Side-chain swaps in a nanobody against UPF0248 protein A7316_03630

The target is UPF0248 protein A7316_03630 from unclassified Candidatus Altiarchaeales, or possibly one domain of it.

Target sequence: MGKIDFEKEVMEKDALNRIMWDPKLNPDDFEICYADRSELKRVNFSDIRVDGDFMVMGDKIIPVHRIRKIIRKGRVVWDKRRV

Starting binder, a 126-residue nanobody: DVQLVESGGGLVQAGGSLRVSCAASGRTSSIWFMGWFRQAPGKEREFVAAIGWSTGSPYYADSVKGRFTISRDSAKNTVYLQMNSLKPEDTAVYYCAARVRRSRSSSSRGSQIWYWGQGTQVTVSS

Here is the predicted structure of the unmutated complex.
Amino acid sequence: MGKIDFEKEVMEKDALNRIMWDPKLNPDDFEICYADRSELKRVNFSDIRVDGDFMVMGDKIIPVHRIRKIIRKGRVVWDKRRV
Amino acid sequence: DVQLVESGGGLVQAGGSLRVSCAASGRTSSIWFMGWFRQAPGKEREFVAAIGWSTGSPYYADSVKGRFTISRDSAKNTVYLQMNSLKPEDTAVYYCAARVRRSRSSSSRGSQIWYWGQGTQVTVSS
Repeated sequence: MGKIDFEKEVMEKDALNRIMWDPKLNPDDFEICYADRSELKRVNFSDIRVDGDFMVMGDKIIPVHRIRKIIRKGRVVWDKRRV
Repeated sequence: DVQLVESGGGLVQAGGSLRVSCAASGRTSSIWFMGWFRQAPGKEREFVAAIGWSTGSPYYADSVKGRFTISRDSAKNTVYLQMNSLKPEDTAVYYCAARVRRSRSSSSRGSQIWYWGQGTQVTVSS
């Protein structure tokens, strides 16, 4: 796997910030899986706005601590449960 | 477009402090985040610190946590990097960078627009 290791990024916001600030990473390659009630939902990173401890998606504002997985090019690169 | 101009680099002894500044001009209302990267000779450019433009939320690389502080002066469209307890390994060219807002009319490609300053040299002598 192209050496992208987010497991050292313990907090969700740290992982998101790395996608934003690492010039080697293309934000378009990333999807964010987050908990919404009883469902896991998926959104492309390019469709969200990270605003401190929140993700903004149109009218929705979702706390970043609801993020369960971050996926790069179809592969899980960060997992809240460390699976 | 956004233009970024760094200043404040120089020579400082190990254990000392230095503050670098980056003034943004142009379409600054489109800025989402600003931050600092550095590049030592023969090494890859590495992330140092970033701050959200509207939120003021800072983020730091592990190598600088507790020693560096990033801040923003919104009235001056300027970000600062206060560097304390400097070490010889902090020697590098420090680059200011900004990521601008994704255009509503463009696809996800617009989300990757980056602007870079020309860099300012920081040299830490032992």

The site spans helix, strand and loop, mainly within target residues 14–28 and 44–52. Numbering runs sequentially along each chain, not by an antibody scheme. Every structure and binding effect described here is a computed prediction, not a measurement. Each trial modifies the template, meaning the best design so far.

Trial 1. The binder takes aspartate in place of Arg99, lysine in place of Arg102 and proline in place of Ser108, a combination predicted to reduce affinity. Of these CDR3 residues, Arg99 has the substantial contacts, lying against target Met20 and Pro27. A short, acidic aspartate may suit that nonpolar patch poorly, but the variant cannot be placed reliably and no swap is isolated.

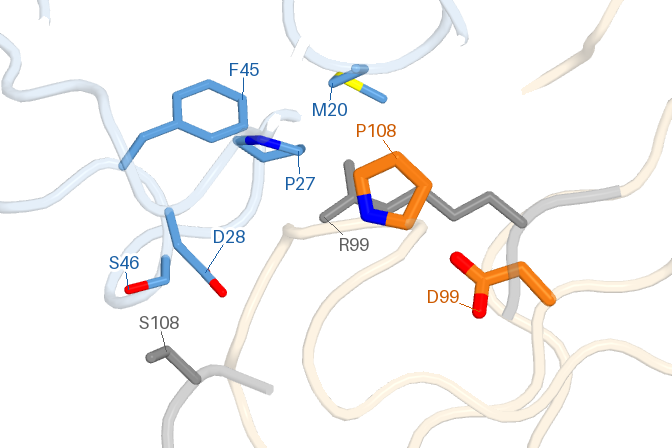
Aspartate in place of Arg99 and proline in place of Ser108 near target Met20, Pro27 and Ser46, with old side chains gray, new ones orange and target residues blue. Only one of the repeated predictions is pictured each time, with dashes for its possible hydrogen bonds; a bond that most other predictions lack is treated as absent in the text.

Trial 2. With histidine in place of Arg102 and aspartate in place of Ser108, predicted binding remains comparable. Neither new residue engages the target consistently, and only Ser108's slight brush with target Ser46 is lost. The template stays.

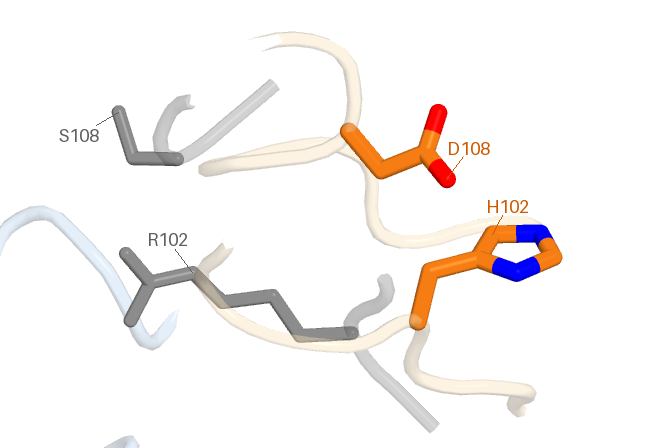
Histidine in place of Arg102 and aspartate in place of Ser108, with the old binder overlaid on the new pose and no target residue near enough to draw.

Trial 3. Aspartate in place of Ser54, arginine in place of Tyr59 and histidine in place of Arg109 give a predicted affinity loss. In the template, Tyr59 of CDR2 rests on target Asn17, while the other two contribute little contact. Losing the ring is a plausible cause, though no dependable pose is available to check.

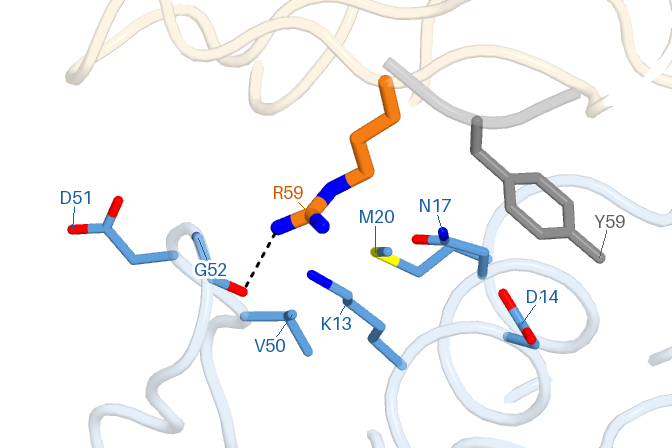
Arginine in place of Tyr59 near target Asp14 and Asn17.

Trial 4. The takeaway for arginine in place of Ser103 and phenylalanine in place of Gln112 is that predicted binding improves. Position 103 makes no lasting contact either way. Phe112 keeps glutamine's contact with target Pro27 and adds Ser46, and an aromatic face is a natural partner for a proline ring. Elsewhere, binder Trp32 reaches target Phe45 and binder Arg101 hydrogen-bonds to the backbone of target Ile48. The contacts point to Phe112, but both swaps enter the template together.

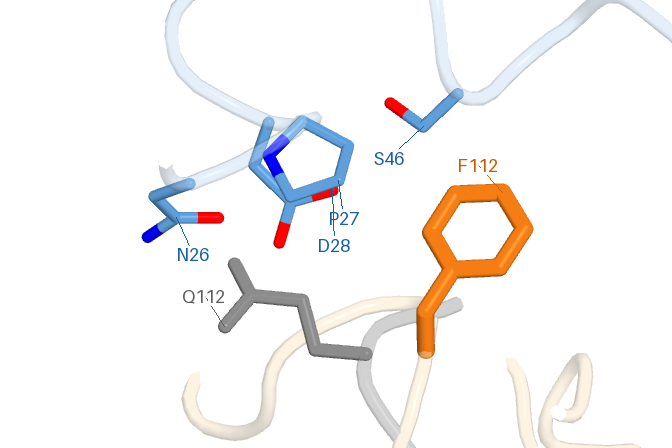
Phenylalanine in place of Gln112 near target Pro27 and Ser46.

Trial 5. A binder with histidine in place of Ser57, methionine in place of Arg99 and isoleucine in place of Phe112 is a much weaker predicted hit than the template. Ser57 has no stable contact, but Arg99 and Phe112 both lean on target Pro27. The variant's placement is uncertain, and nonpolar character alone may not replace their shapes.

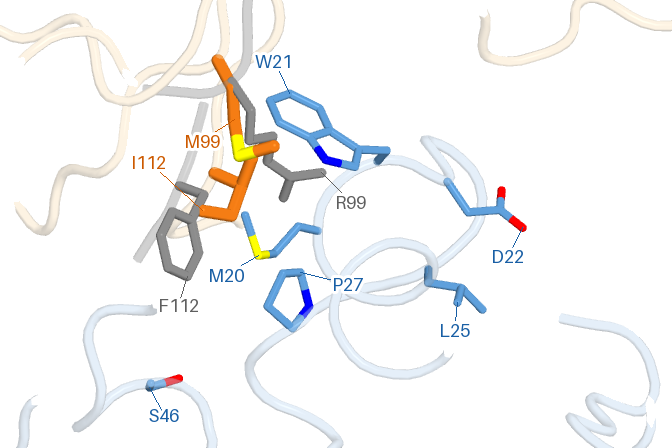
Methionine in place of Arg99 and isoleucine in place of Phe112 near target Met20, Trp21 and Pro27.

Trial 6. With serine in place of Arg101 and proline in place of Gly110, predicted affinity probably sinks below the template's. Arg101 hydrogen-bonds to the target backbone at Ser46 and Ile48, which the short serine does not reach. Binder Ser111 also loses its hydrogen bonds to target Asp28. Pro110, which only grazed Asp28 as glycine, now meets target Ser46, and binder Arg109 forms a salt bridge with target Asp47, but these gains apparently fail to compensate.

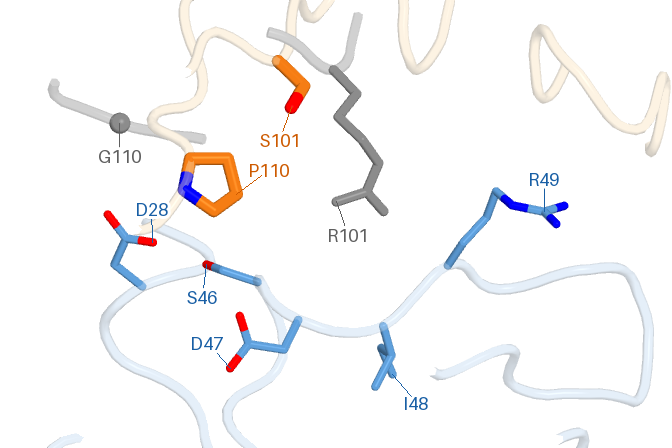
Serine in place of Arg101 and proline in place of Gly110 near target Asp28, Ser46 and Ile48.

Trial 7. Tryptophan in place of both Phe33 and Arg99 is predicted to reduce affinity sharply. Phe33 of CDR1 sits against target Met20 and Trp21, and Arg99 against Pro27. The larger rings may crowd this patch, although no trustworthy complex emerges to show it.

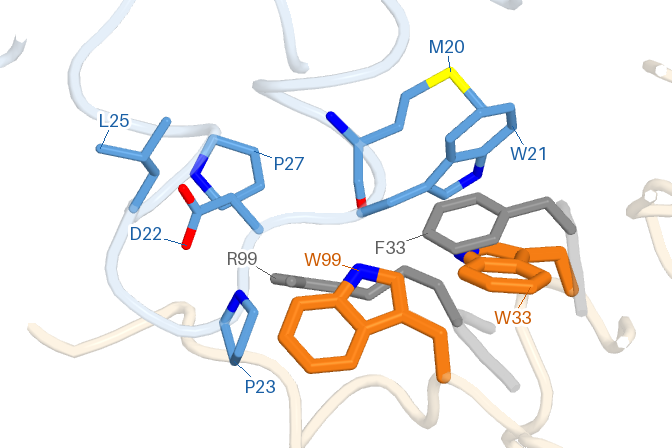
Tryptophan in place of Phe33 and Arg99 near target Met20, Trp21 and Pro27.

Trial 8. After methionine in place of Trp32 and asparagine in place of Arg109, modelled binding remains comparable. Met32 keeps the contact with target Met20 and trades Phe45 and Val50 for Arg49, while position 109 stays uninvolved. A flexible nonpolar chain seems an adequate substitute here. The template is unchanged.

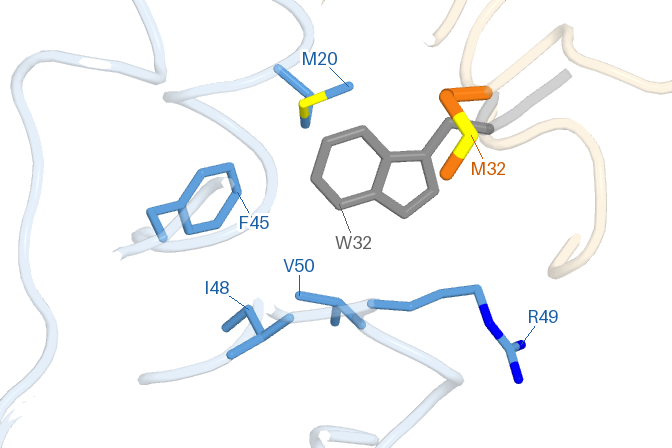
Methionine in place of Trp32 near target Met20, Phe45, Arg49 and Val50.

Trial 9. Tyrosine in place of Arg101, on its own, gives a predicted affinity loss. Arginine's long, flexible donor reaches the target backbone at Ser46 and Ile48. A rigid ring may be unable to reproduce those bonds in this template, but the variant's pose is too uncertain to tell.

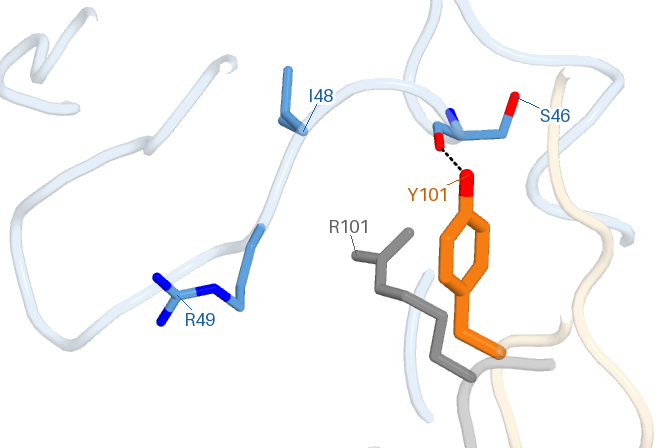
Tyrosine in place of Arg101 near target Ser46, Ile48 and Arg49.

Trial 10. With arginine in place of Phe33, proline in place of Tyr59 and leucine in place of Gly110, the takeaway is that predicted binding deteriorates greatly. The swaps put a charge where Phe33 meets target Met20 and Trp21, remove a ring from target Asp14 and Trp21, and add bulk near target Asp28. No reliable arrangement is found, and any of them could be responsible.

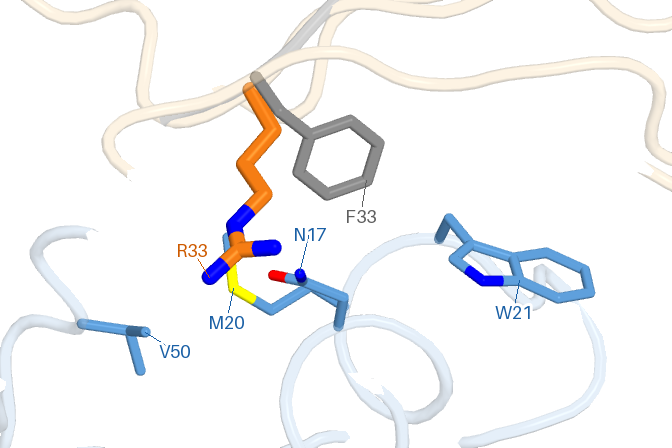
Arginine in place of Phe33, with the variant overlaid on the earlier pose, near target Met20 and Trp21.

Trial 11. A binder with threonine in place of Ser111 is predicted to be a hit comparable to the template. Threonine retains a hydroxyl and preserves both the side-chain and backbone hydrogen bonds to target Asp28. Its added contact with target Ser46 brings no evident benefit, so serine stays.

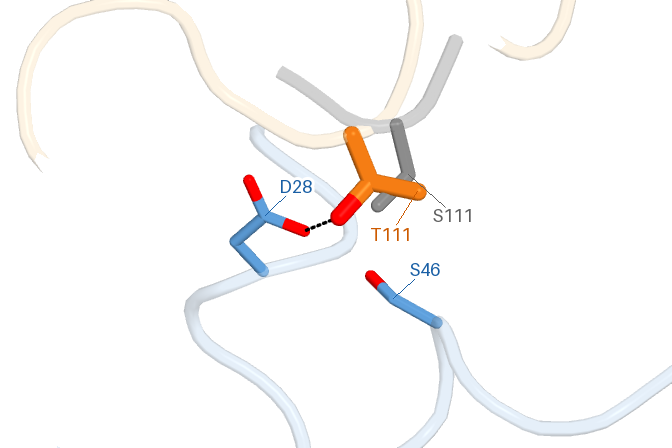
Threonine in place of Ser111 near target Asp28 and Ser46.

Trial 12. With isoleucine in place of Ser111, computed affinity probably falls below the template's. The hydrogen bonds to target Asp28 vanish, as does binder Arg101's bond to target Ile48, despite new packing by binder Trp32 and Arg109. Since the similarly branched threonine is tolerated, the missing hydroxyl is a likely cause.

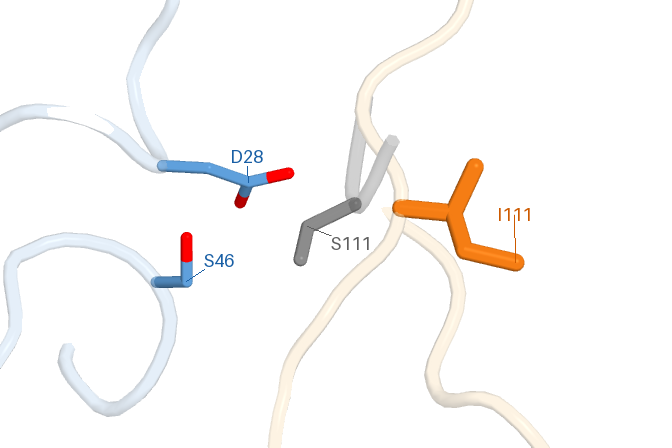
Isoleucine in place of Ser111 near target Asp28 and Ser46.

Trial 13. Glycine in place of Phe33 is predicted to enhance affinity. The ring's packing against target Met20 and Trp21 shrinks to a faint touch on Trp21. Binder Arg99 shifts its contact from target Pro27 to Trp21, and binder Trp32 leaves target Phe45. The contacts alone do not explain the gain, but removing bulk may let neighbours settle better, consistent with the poor showing of variants carrying tryptophan or arginine here. Gly33 joins the template.

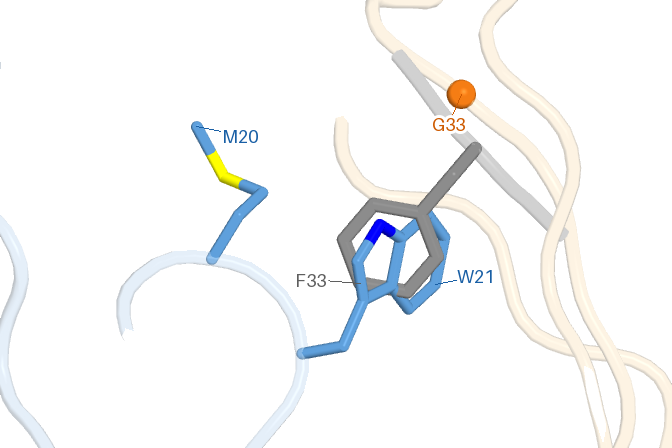
Glycine in place of Phe33 near target Met20 and Trp21.

Trial 14. After glutamate in place of Gly52, tyrosine in place of Arg101 and glycine in place of Ser107, predicted binding improves. Position 52 goes from no contact to a salt bridge with target Arg49, while its CDR2 neighbours Thr55 and Ser57 engage the target's Val50 backbone and Asp51, respectively. Tyr101 exchanges a backbone hydrogen bond for packing at target Ser46, position 107 remains uninvolved, and binder Ser111 releases target Asp28. Tyrosine is unfavourable alone in trial 9, so the new charge pair or the altered surroundings may account for the difference. All three swaps carry forward.

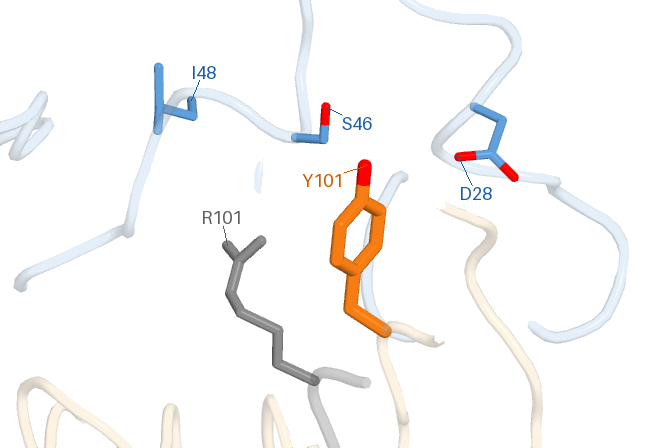
Tyrosine in place of Arg101 near target Asp28, Ser46 and Ile48.

Trial 15. Proline in place of Tyr59 gives a large predicted affinity loss. Tyrosine hydrogen-bonds to target Asp14 and lies against Asp14 and Asn17, whereas proline keeps only Asn17. Binder Glu52 and Ser54 also lose their hold on target Arg49, although Ser54 and Thr55 find other hydrogen bonds. Proline probably both removes an anchor and distorts CDR2.

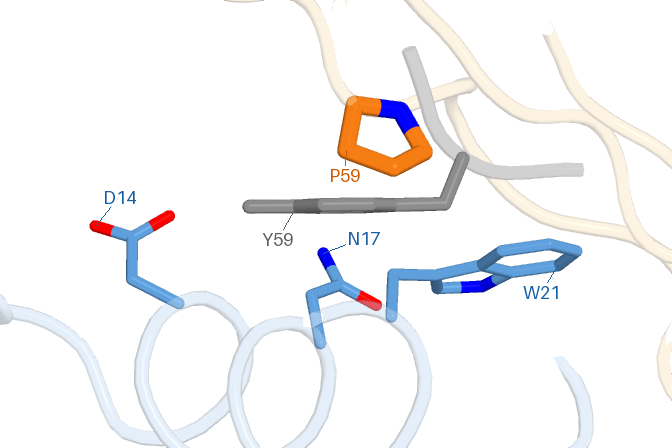
Proline in place of Tyr59 near target Asp14 and Asn17.

Trial 16. The takeaway for tyrosine in place of Trp32, threonine in place of Pro58 and serine in place of Trp114 is that predicted binding deteriorates severely. Trp32 touches target Met20, Ser46 and Arg49, Trp114 covers target Trp21 and Pro23, and Pro58 has no regular partner. Given the tolerance at position 32 in trial 8, losing Trp114's broad surface is the likelier cause, but the swaps are not separated and the pose is unresolved.

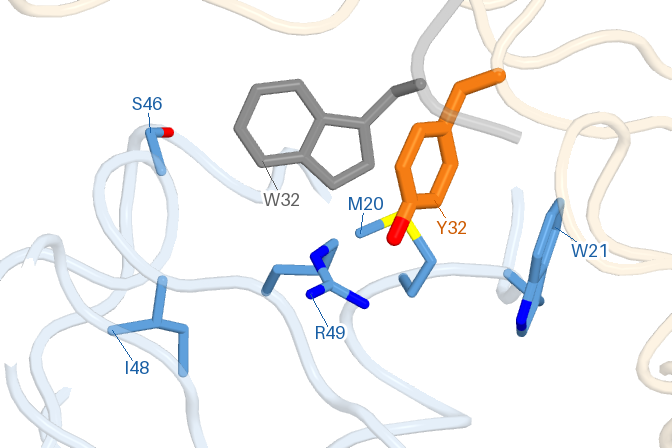
Tyrosine in place of Trp32 near target Met20, Ser46 and Arg49.

The best design comes from trial 14 and carries Gly33, Glu52, Tyr101, Arg103, Gly107 and Phe112. It is predicted to bind far better than the start, with a confidently modelled interface.

Final sequence: DVQLVESGGGLVQAGGSLRVSCAASGRTSSIWGMGWFRQAPGKEREFVAAIEWSTGSPYYADSVKGRFTISRDSAKNTVYLQMNSLKPEDTAVYYCAARVYRRRSSGSRGSFIWYWGQGTQVTVSS

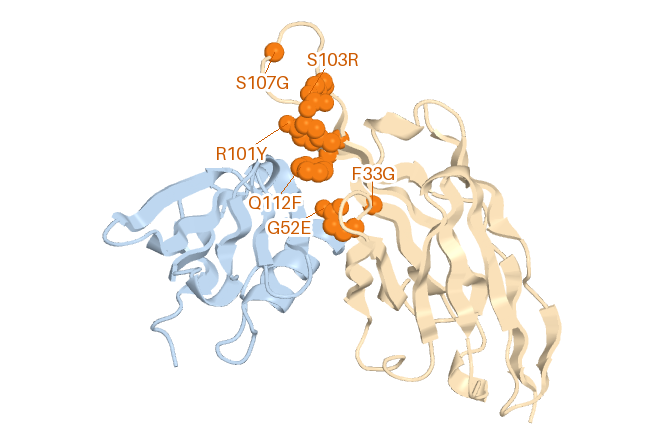
The final complex, with the target pale blue, the binder pale orange and side chains that differ from the start as orange spheres.

The predictions favour nonpolar cover for the target's Met20, Trp21, Pro23 and Pro27. Binder Trp32, Phe112 and Trp114 supply it, along with framework Phe37, Phe47 and Trp116. Arg99 adds both packing and hydrogen bonds to the target backbone at Met20 and Leu25. At position 33, glycine is preferred to a ring.

On the polar side, the models favour an acid at binder position 52 opposite target Arg49, small hydroxyl residues at 54, 55 and 57 along target Arg49 to Gly52, and tyrosine at 59 against target Asp14 and Asn17. Support for Glu52 and Phe112 comes only from combined swaps.

The predictions argue against proline at 59 and, less directly, against replacing Arg99 or shrinking Trp114. Serine or threonine suits position 111 while it bonds to target Asp28, and tyrosine at 101 appears in an improved design only alongside other changes.